Reading a series of nanobody mutations

The target is a DUF1659 domain-containing protein from Vagococcus.

Target sequence: MAQTAFLSHAAEIGYTSIGKKSKQQLPNLKETVESDTMVALGNLFVKLIPKDDVKLEEVVTVKRTRHQMA

Starting nanobody, numbered sequentially along the chain: QVQLVESGGGMVQPGGSLRLSCAASGFTSNSILDSWVRRAPGKGPEWVSSINRSGNPILYADSVKGRFTISRDNAKNTLYLQMNSLKPEDTALYYCAKGYMYRGRAYFDWGQGTQVTVSS

All structures and binding outcomes here are computed predictions, not measurements.

The first step tries N52S+F108Y, and predicted binding rises sharply. In CDR3, Tyr108 keeps phenylalanine's contacts with target Asn43, Leu44 and Lys47 and adds a hydrogen bond to the backbone of target Ala40. In CDR2, Ser52 settles against target Thr37, which asparagine only grazed. Either mutation could be responsible, and both carry forward in the current lead.

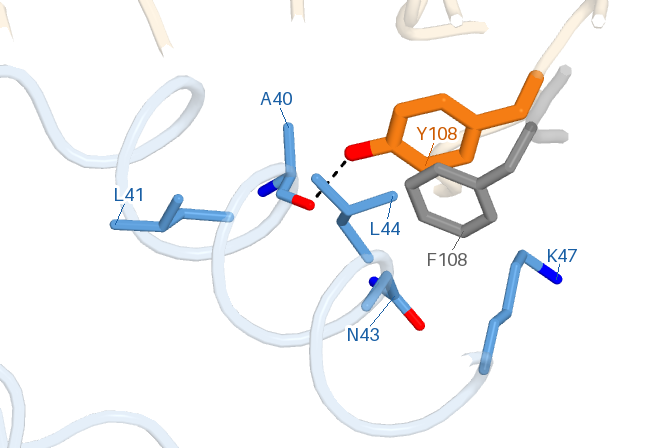
F108Y beside target Ala40, Asn43, Leu44 and Lys47, with the old side chain gray, the new one orange and target residues blue. Each close-up shows one of several predicted models, with close polar atoms joined by dashes; the description keeps to bonds found in a majority of the models.

I'd call I32L+L59T a heavy loss for predicted binding. In the lead, Ile32 of CDR1 rests on target Asp36 and Ala40, and Leu59 of CDR2 on target Leu26 and Leu29. Threonine may be too short and polar for those leucines, but the variant cannot be placed reliably.

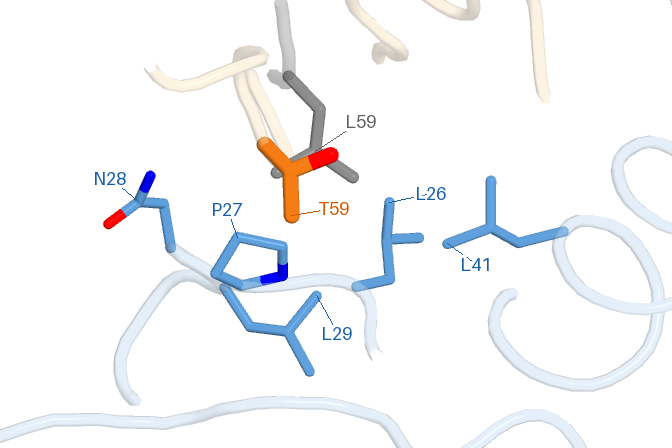
L59T beside target Leu26 and Leu29.

L33I+G55I+N56Y+M101L is flagged for much lower predicted affinity. The lead's Asn56 hydrogen-bonds to target Thr32, which a bulky tyrosine may not manage, and replacing Gly55 could restrict that loop. Leu33, against target Ala40 and Leu41, and Met101, against target Asp36 and Val39, also change shape. No dependable structure separates these possibilities.

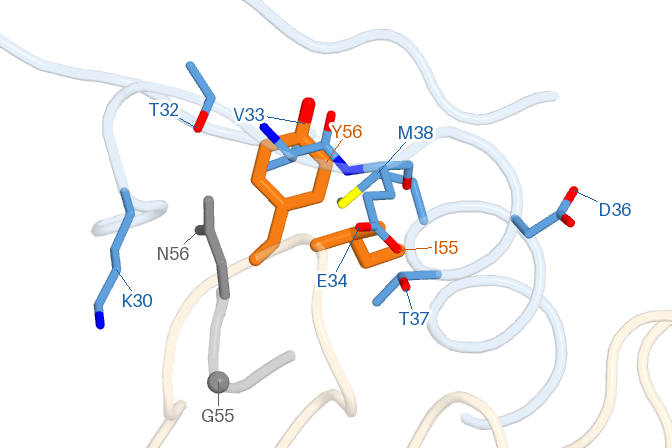
N56Y+G55I laid onto the lead's pose, near target Lys30, Thr32 and Glu34.

Given L33F+S35K+S50A+Y108G, the model expects greatly diminished binding and finds no convincing arrangement. Glycine removes the ring and hydroxyl that Tyr108 sets against the target helix. Lys35 replaces a serine that skims target Leu44, possibly forcing a charge against a nonpolar surface.

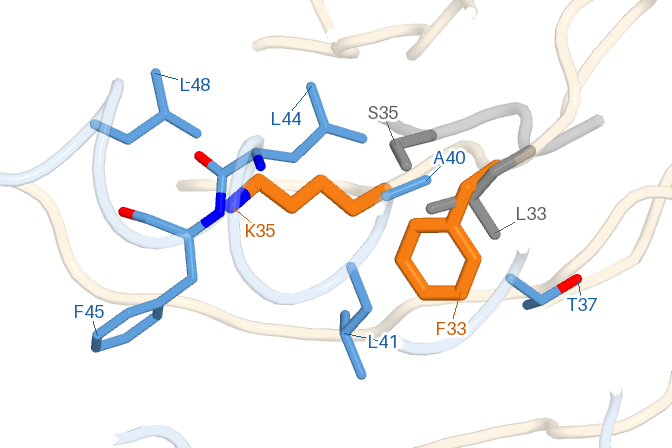
L33F+S35K near target Ala40, Leu41 and Leu44.

The next step tries L33V+N56E+M101N+A106Q, and modelled binding drops steeply. Valine shortens the side chain facing target Leu41. In CDR3, polar amides replace Met101, which meets target Val39, and little Ala106, which fits against target Ala40 and Asn43. Poorer packing is plausible, though the new contacts are uncertain.

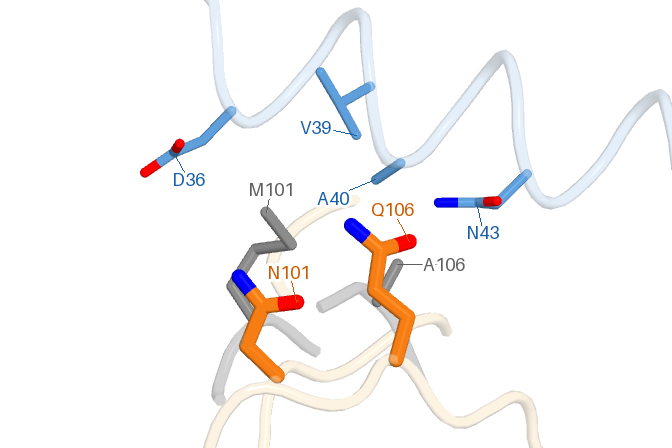
A106Q+M101N near target Asp36, Val39, Ala40 and Asn43.

S52N+Y108I counts as a large predicted loss, with no trustworthy placement. This variant differs from the starting nanobody only in having isoleucine instead of phenylalanine at 108. Since the start does form a defined complex, a flat aromatic ring seems to suit target Asn43, Leu44 and Lys47 better than a branched chain.

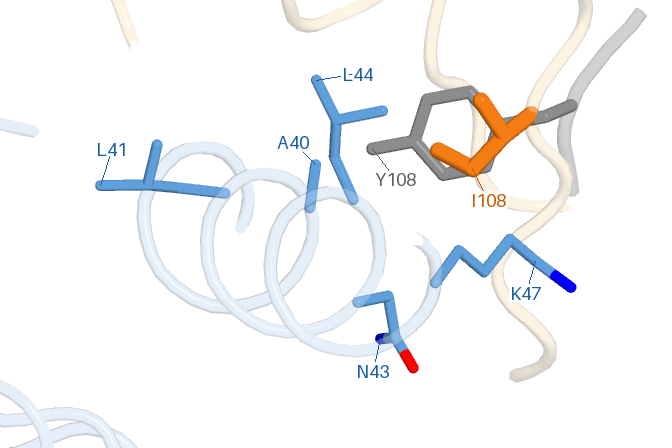
Y108I beside target Asn43, Leu44 and Lys47.

For I32M+L33V+S52Q+Y108L, the affinity prediction points far down, and the binding geometry is unresolved. Leucine cannot supply the tyrosine's hydrogen bond to target Ala40, and glutamine may crowd target Thr37 where serine fits. Both CDR1 contacts with the helix are also mutated, so the cause remains open.

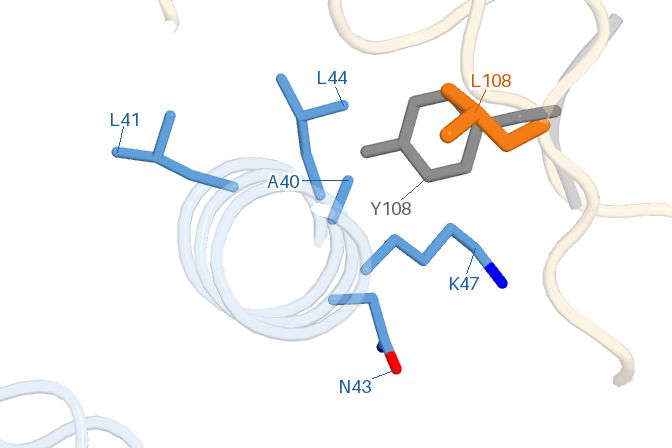
Y108L laid onto the lead's pose, beside target Ala40, Asn43 and Leu44.

Given N56E+P57Y+L59V+Y108W, expected binding is much weaker. Glu56 gives up asparagine's bonds to target Thr32 and approaches target Glu34, where like charges probably repel. Val59 loses the packing against target Leu26 and Leu29, and Tyr57 makes only glancing contact. Trp108 still covers the helix, but bonds to target Asn43 instead of the Ala40 backbone.

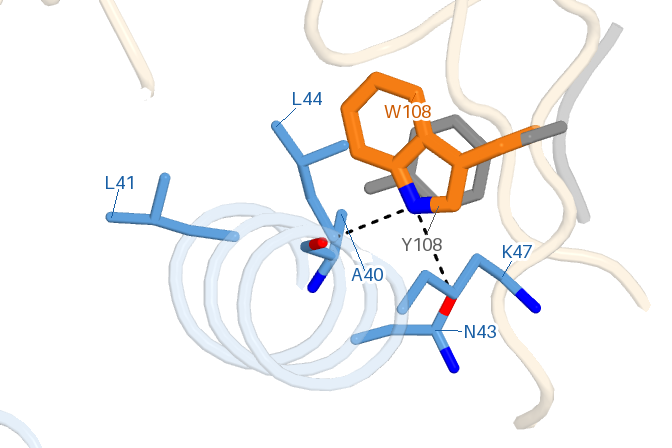
Y108W beside target Ala40, Asn43, Leu44 and Lys47.

With I32M+L33I+S54A+L59Q, binding falls a long way, according to the model. Glutamine puts a polar group where leucine meets target Leu26 and Leu29, and Ile33 moves a branch closer to the backbone opposite target Ala40 and Leu41. Either could spoil the fit, but no reliable complex confirms it.

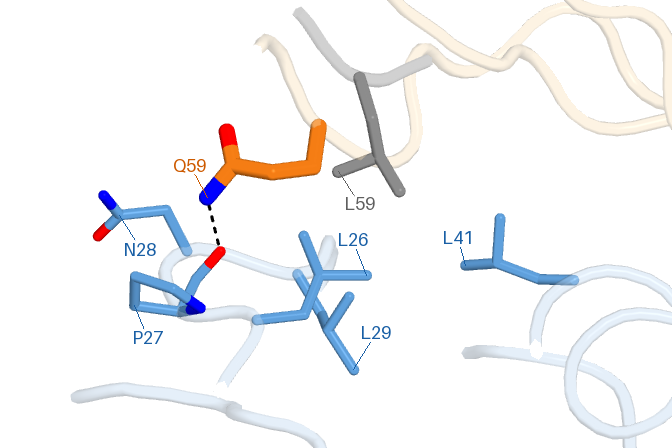
L59Q beside target Leu26 and Leu29.

I'd rate L33R+L59V a major setback in predicted binding. The nanobody sits differently: Arg33 bonds to the backbone of target Lys47 and leans on target Pro50, while Val59 has no lasting partner. The leucine's former site, at target Ala40 and Leu41, probably cannot accommodate a long, charged side chain.

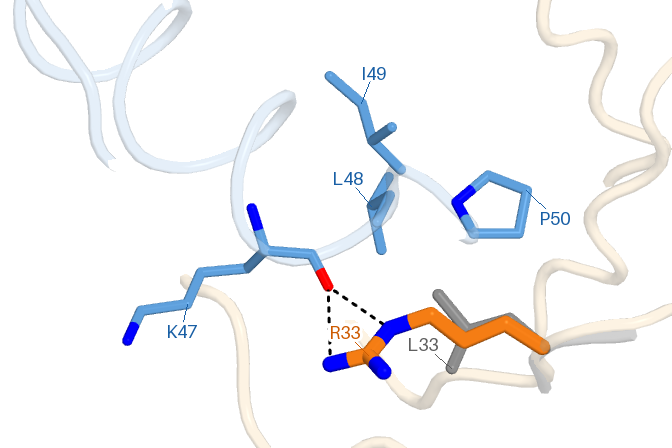
L33R near target Lys47 and Pro50, with the old binder laid onto the new pose.

S50I+P57V+M101V+Y102V is flagged for higher predicted affinity. Where Ser50 hardly reached the target, Ile50 presses against its Leu41, Leu44 and Phe45, and Val57 gains target Leu29. Val101 keeps target Asp36 but loses Val39, and position 102 stays out of steady contact. Burying more nonpolar surface is a likely explanation, though no mutation is isolated. All four join the current lead.

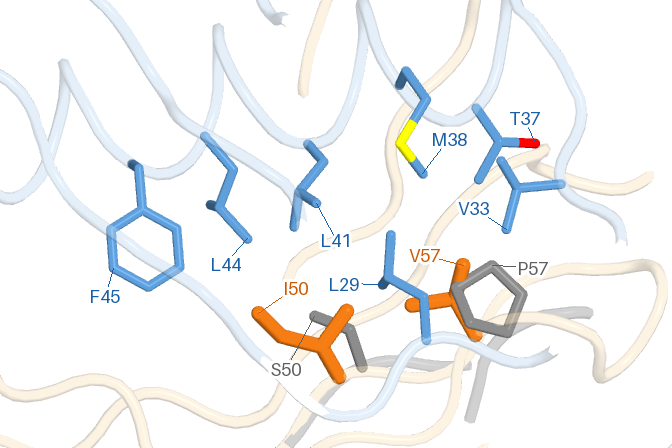
P57V+S50I near target Leu29, Leu41, Leu44 and Phe45.

Given I50S+R53G+V101L+Y108F, the model expects diminished binding. Ser50 gives up the close hydrophobic packing, and Phe108 lacks the hydroxyl for bonding to target Ala40. The nanobody's Asn56 also loses its bonds to the target backbone. These losses seem likelier causes than Leu101, which still meets target Asp36, or position 53, which has no steady contact.

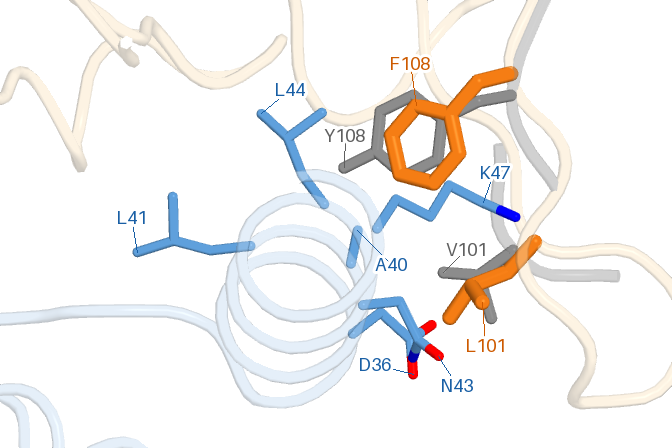
Y108F+V101L near target Asp36, Ala40, Asn43 and Leu44.

This step tries I32H+S54H+N56H+I58W, and computed binding plunges. In the lead, Ser54 and Asn56 both hydrogen-bond to target Glu34, and Asn56 also bonds to the backbone of target Lys30 and Thr32. Bulky rings may disrupt this compact network, although the variant's position is too uncertain to tell.

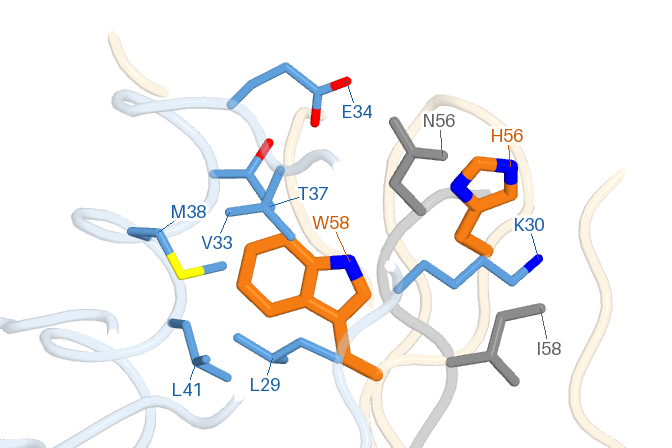
N56H+I58W laid onto the lead's pose, near target Leu29, Lys30 and Glu34.

I'd call G55D+N56E a loss for predicted binding. Both positions keep their backbone bonds to target Lys30, and Glu56 gains a bond to target Thr37. However, target Glu34 loses its bonds to nanobody positions 54 and 56 and now faces a like charge, suggesting that acidic residues suit this loop poorly.

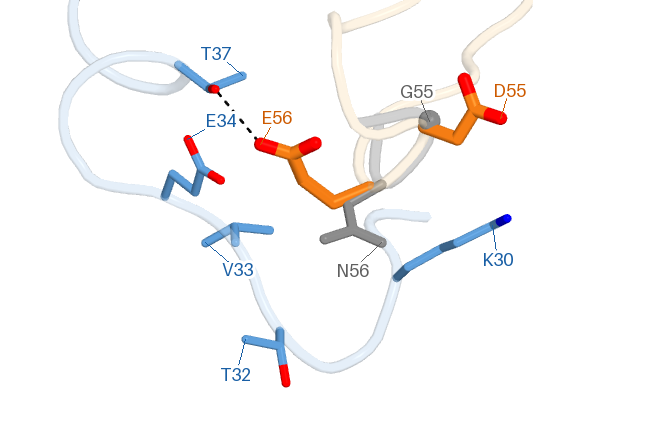
N56E+G55D near target Lys30, Glu34 and Thr37.

For I32V+V101M, predicted affinity is about flat, so the lead stays. The shorter Val32 loosens isoleucine's contact with target Asp36 and Thr37, while Met101 reaches target Val39 as well as Asp36. The effects may cancel, or both may be small.

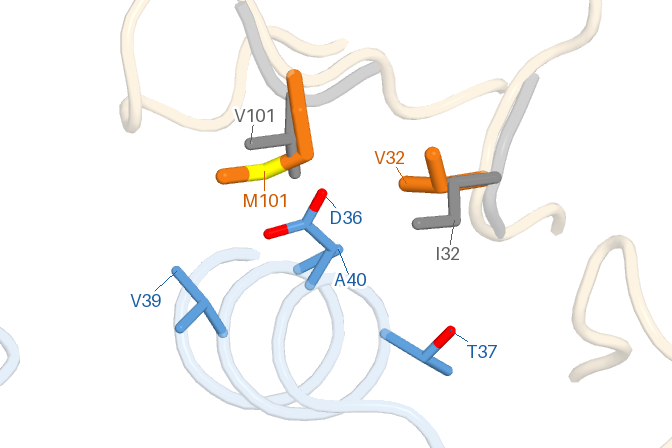
V101M+I32V near target Asp36, Thr37 and Val39.

Given N56E+Y108M, the model expects far poorer binding. Glu56 merely rests against target Lys30, without asparagine's hydrogen bonds, and neighboring Ser54, Gly55 and Val57 lose contacts too. Met108 retains target Leu44 and Lys47 but lets go of Ala40 and Asn43. Two separate anchors appear to loosen together.

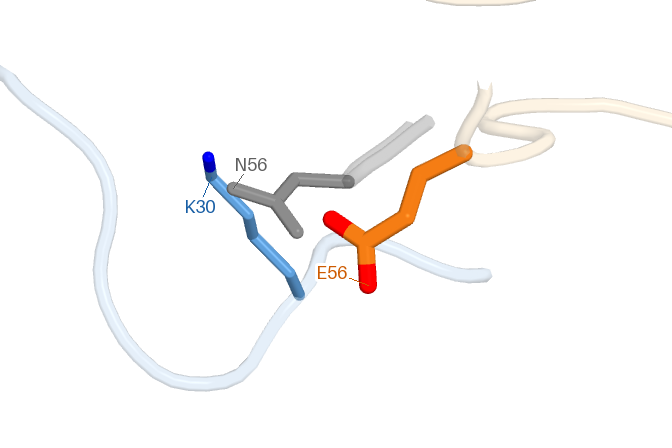
N56E beside target Lys30, with the old binder laid onto the new pose.

With I50L+L59F, modelled binding drops sharply. Leu50 keeps target Leu41 but loses Leu44 and Phe45, and the nanobody's Asn56 no longer bonds to target Glu34. Phe59 spreads from target Leu26 onto Pro27, Leu29 and Leu41, yet this wider contact does not rescue the pair. Shape seems to matter as well as hydrophobicity.

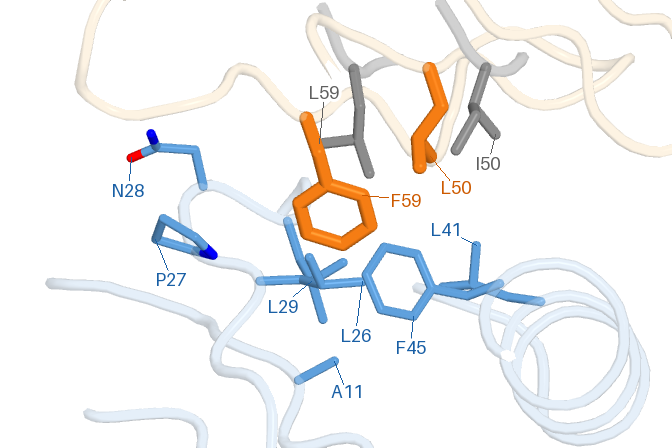
L59F+I50L near target Leu26, Leu29, Leu41 and Phe45.

The best design overall carries S50I+N52S+P57V+M101V+Y102V+F108Y. It is predicted to bind far better than the start, with moderate confidence in its interface.

Its sequence: QVQLVESGGGMVQPGGSLRLSCAASGFTSNSILDSWVRRAPGKGPEWVSIISRSGNVILYADSVKGRFTISRDNAKNTLYLQMNSLKPEDTALYYCAKGYVVRGRAYYDWGQGTQVTVSS

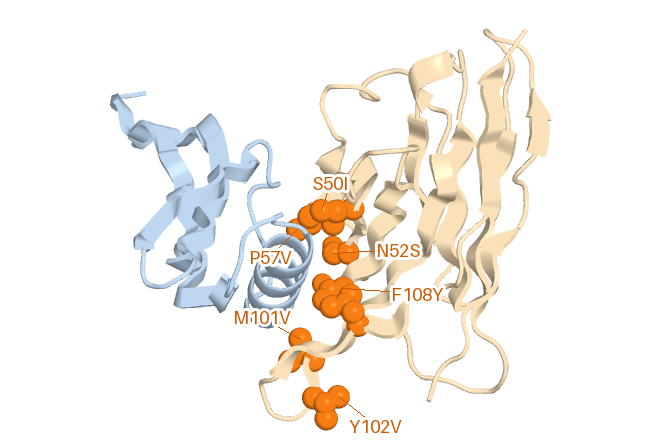
The whole final complex, with the target pale blue, the nanobody pale orange and side chains that differ from the start as orange spheres.

The predictions favor a binder that covers the target helix with well-fitted nonpolar side chains: Leu33 against target Ala40 and Leu41, and Ile50 against target Leu41, Leu44 and Phe45, supported by framework Val37, Pro45, Trp47 and Trp110. At 108 they favor tyrosine, which combines ring packing with a hydrogen bond to the target's Ala40 backbone. In CDR2, compact Ser54, Gly55 and Asn56 supply hydrogen bonds around target Lys30, Thr32 and Glu34, while Val57 and Leu59 cover target Leu29 and Leu26. Nanobody position 101 looks more tolerant.

The predictions disfavor acidic or bulky residues at nanobody position 56, polar residues at 59, and replacing Leu33, Ile50 or Tyr108, even with close relatives. Because the mutations come in groups, each of these preferences remains an inference.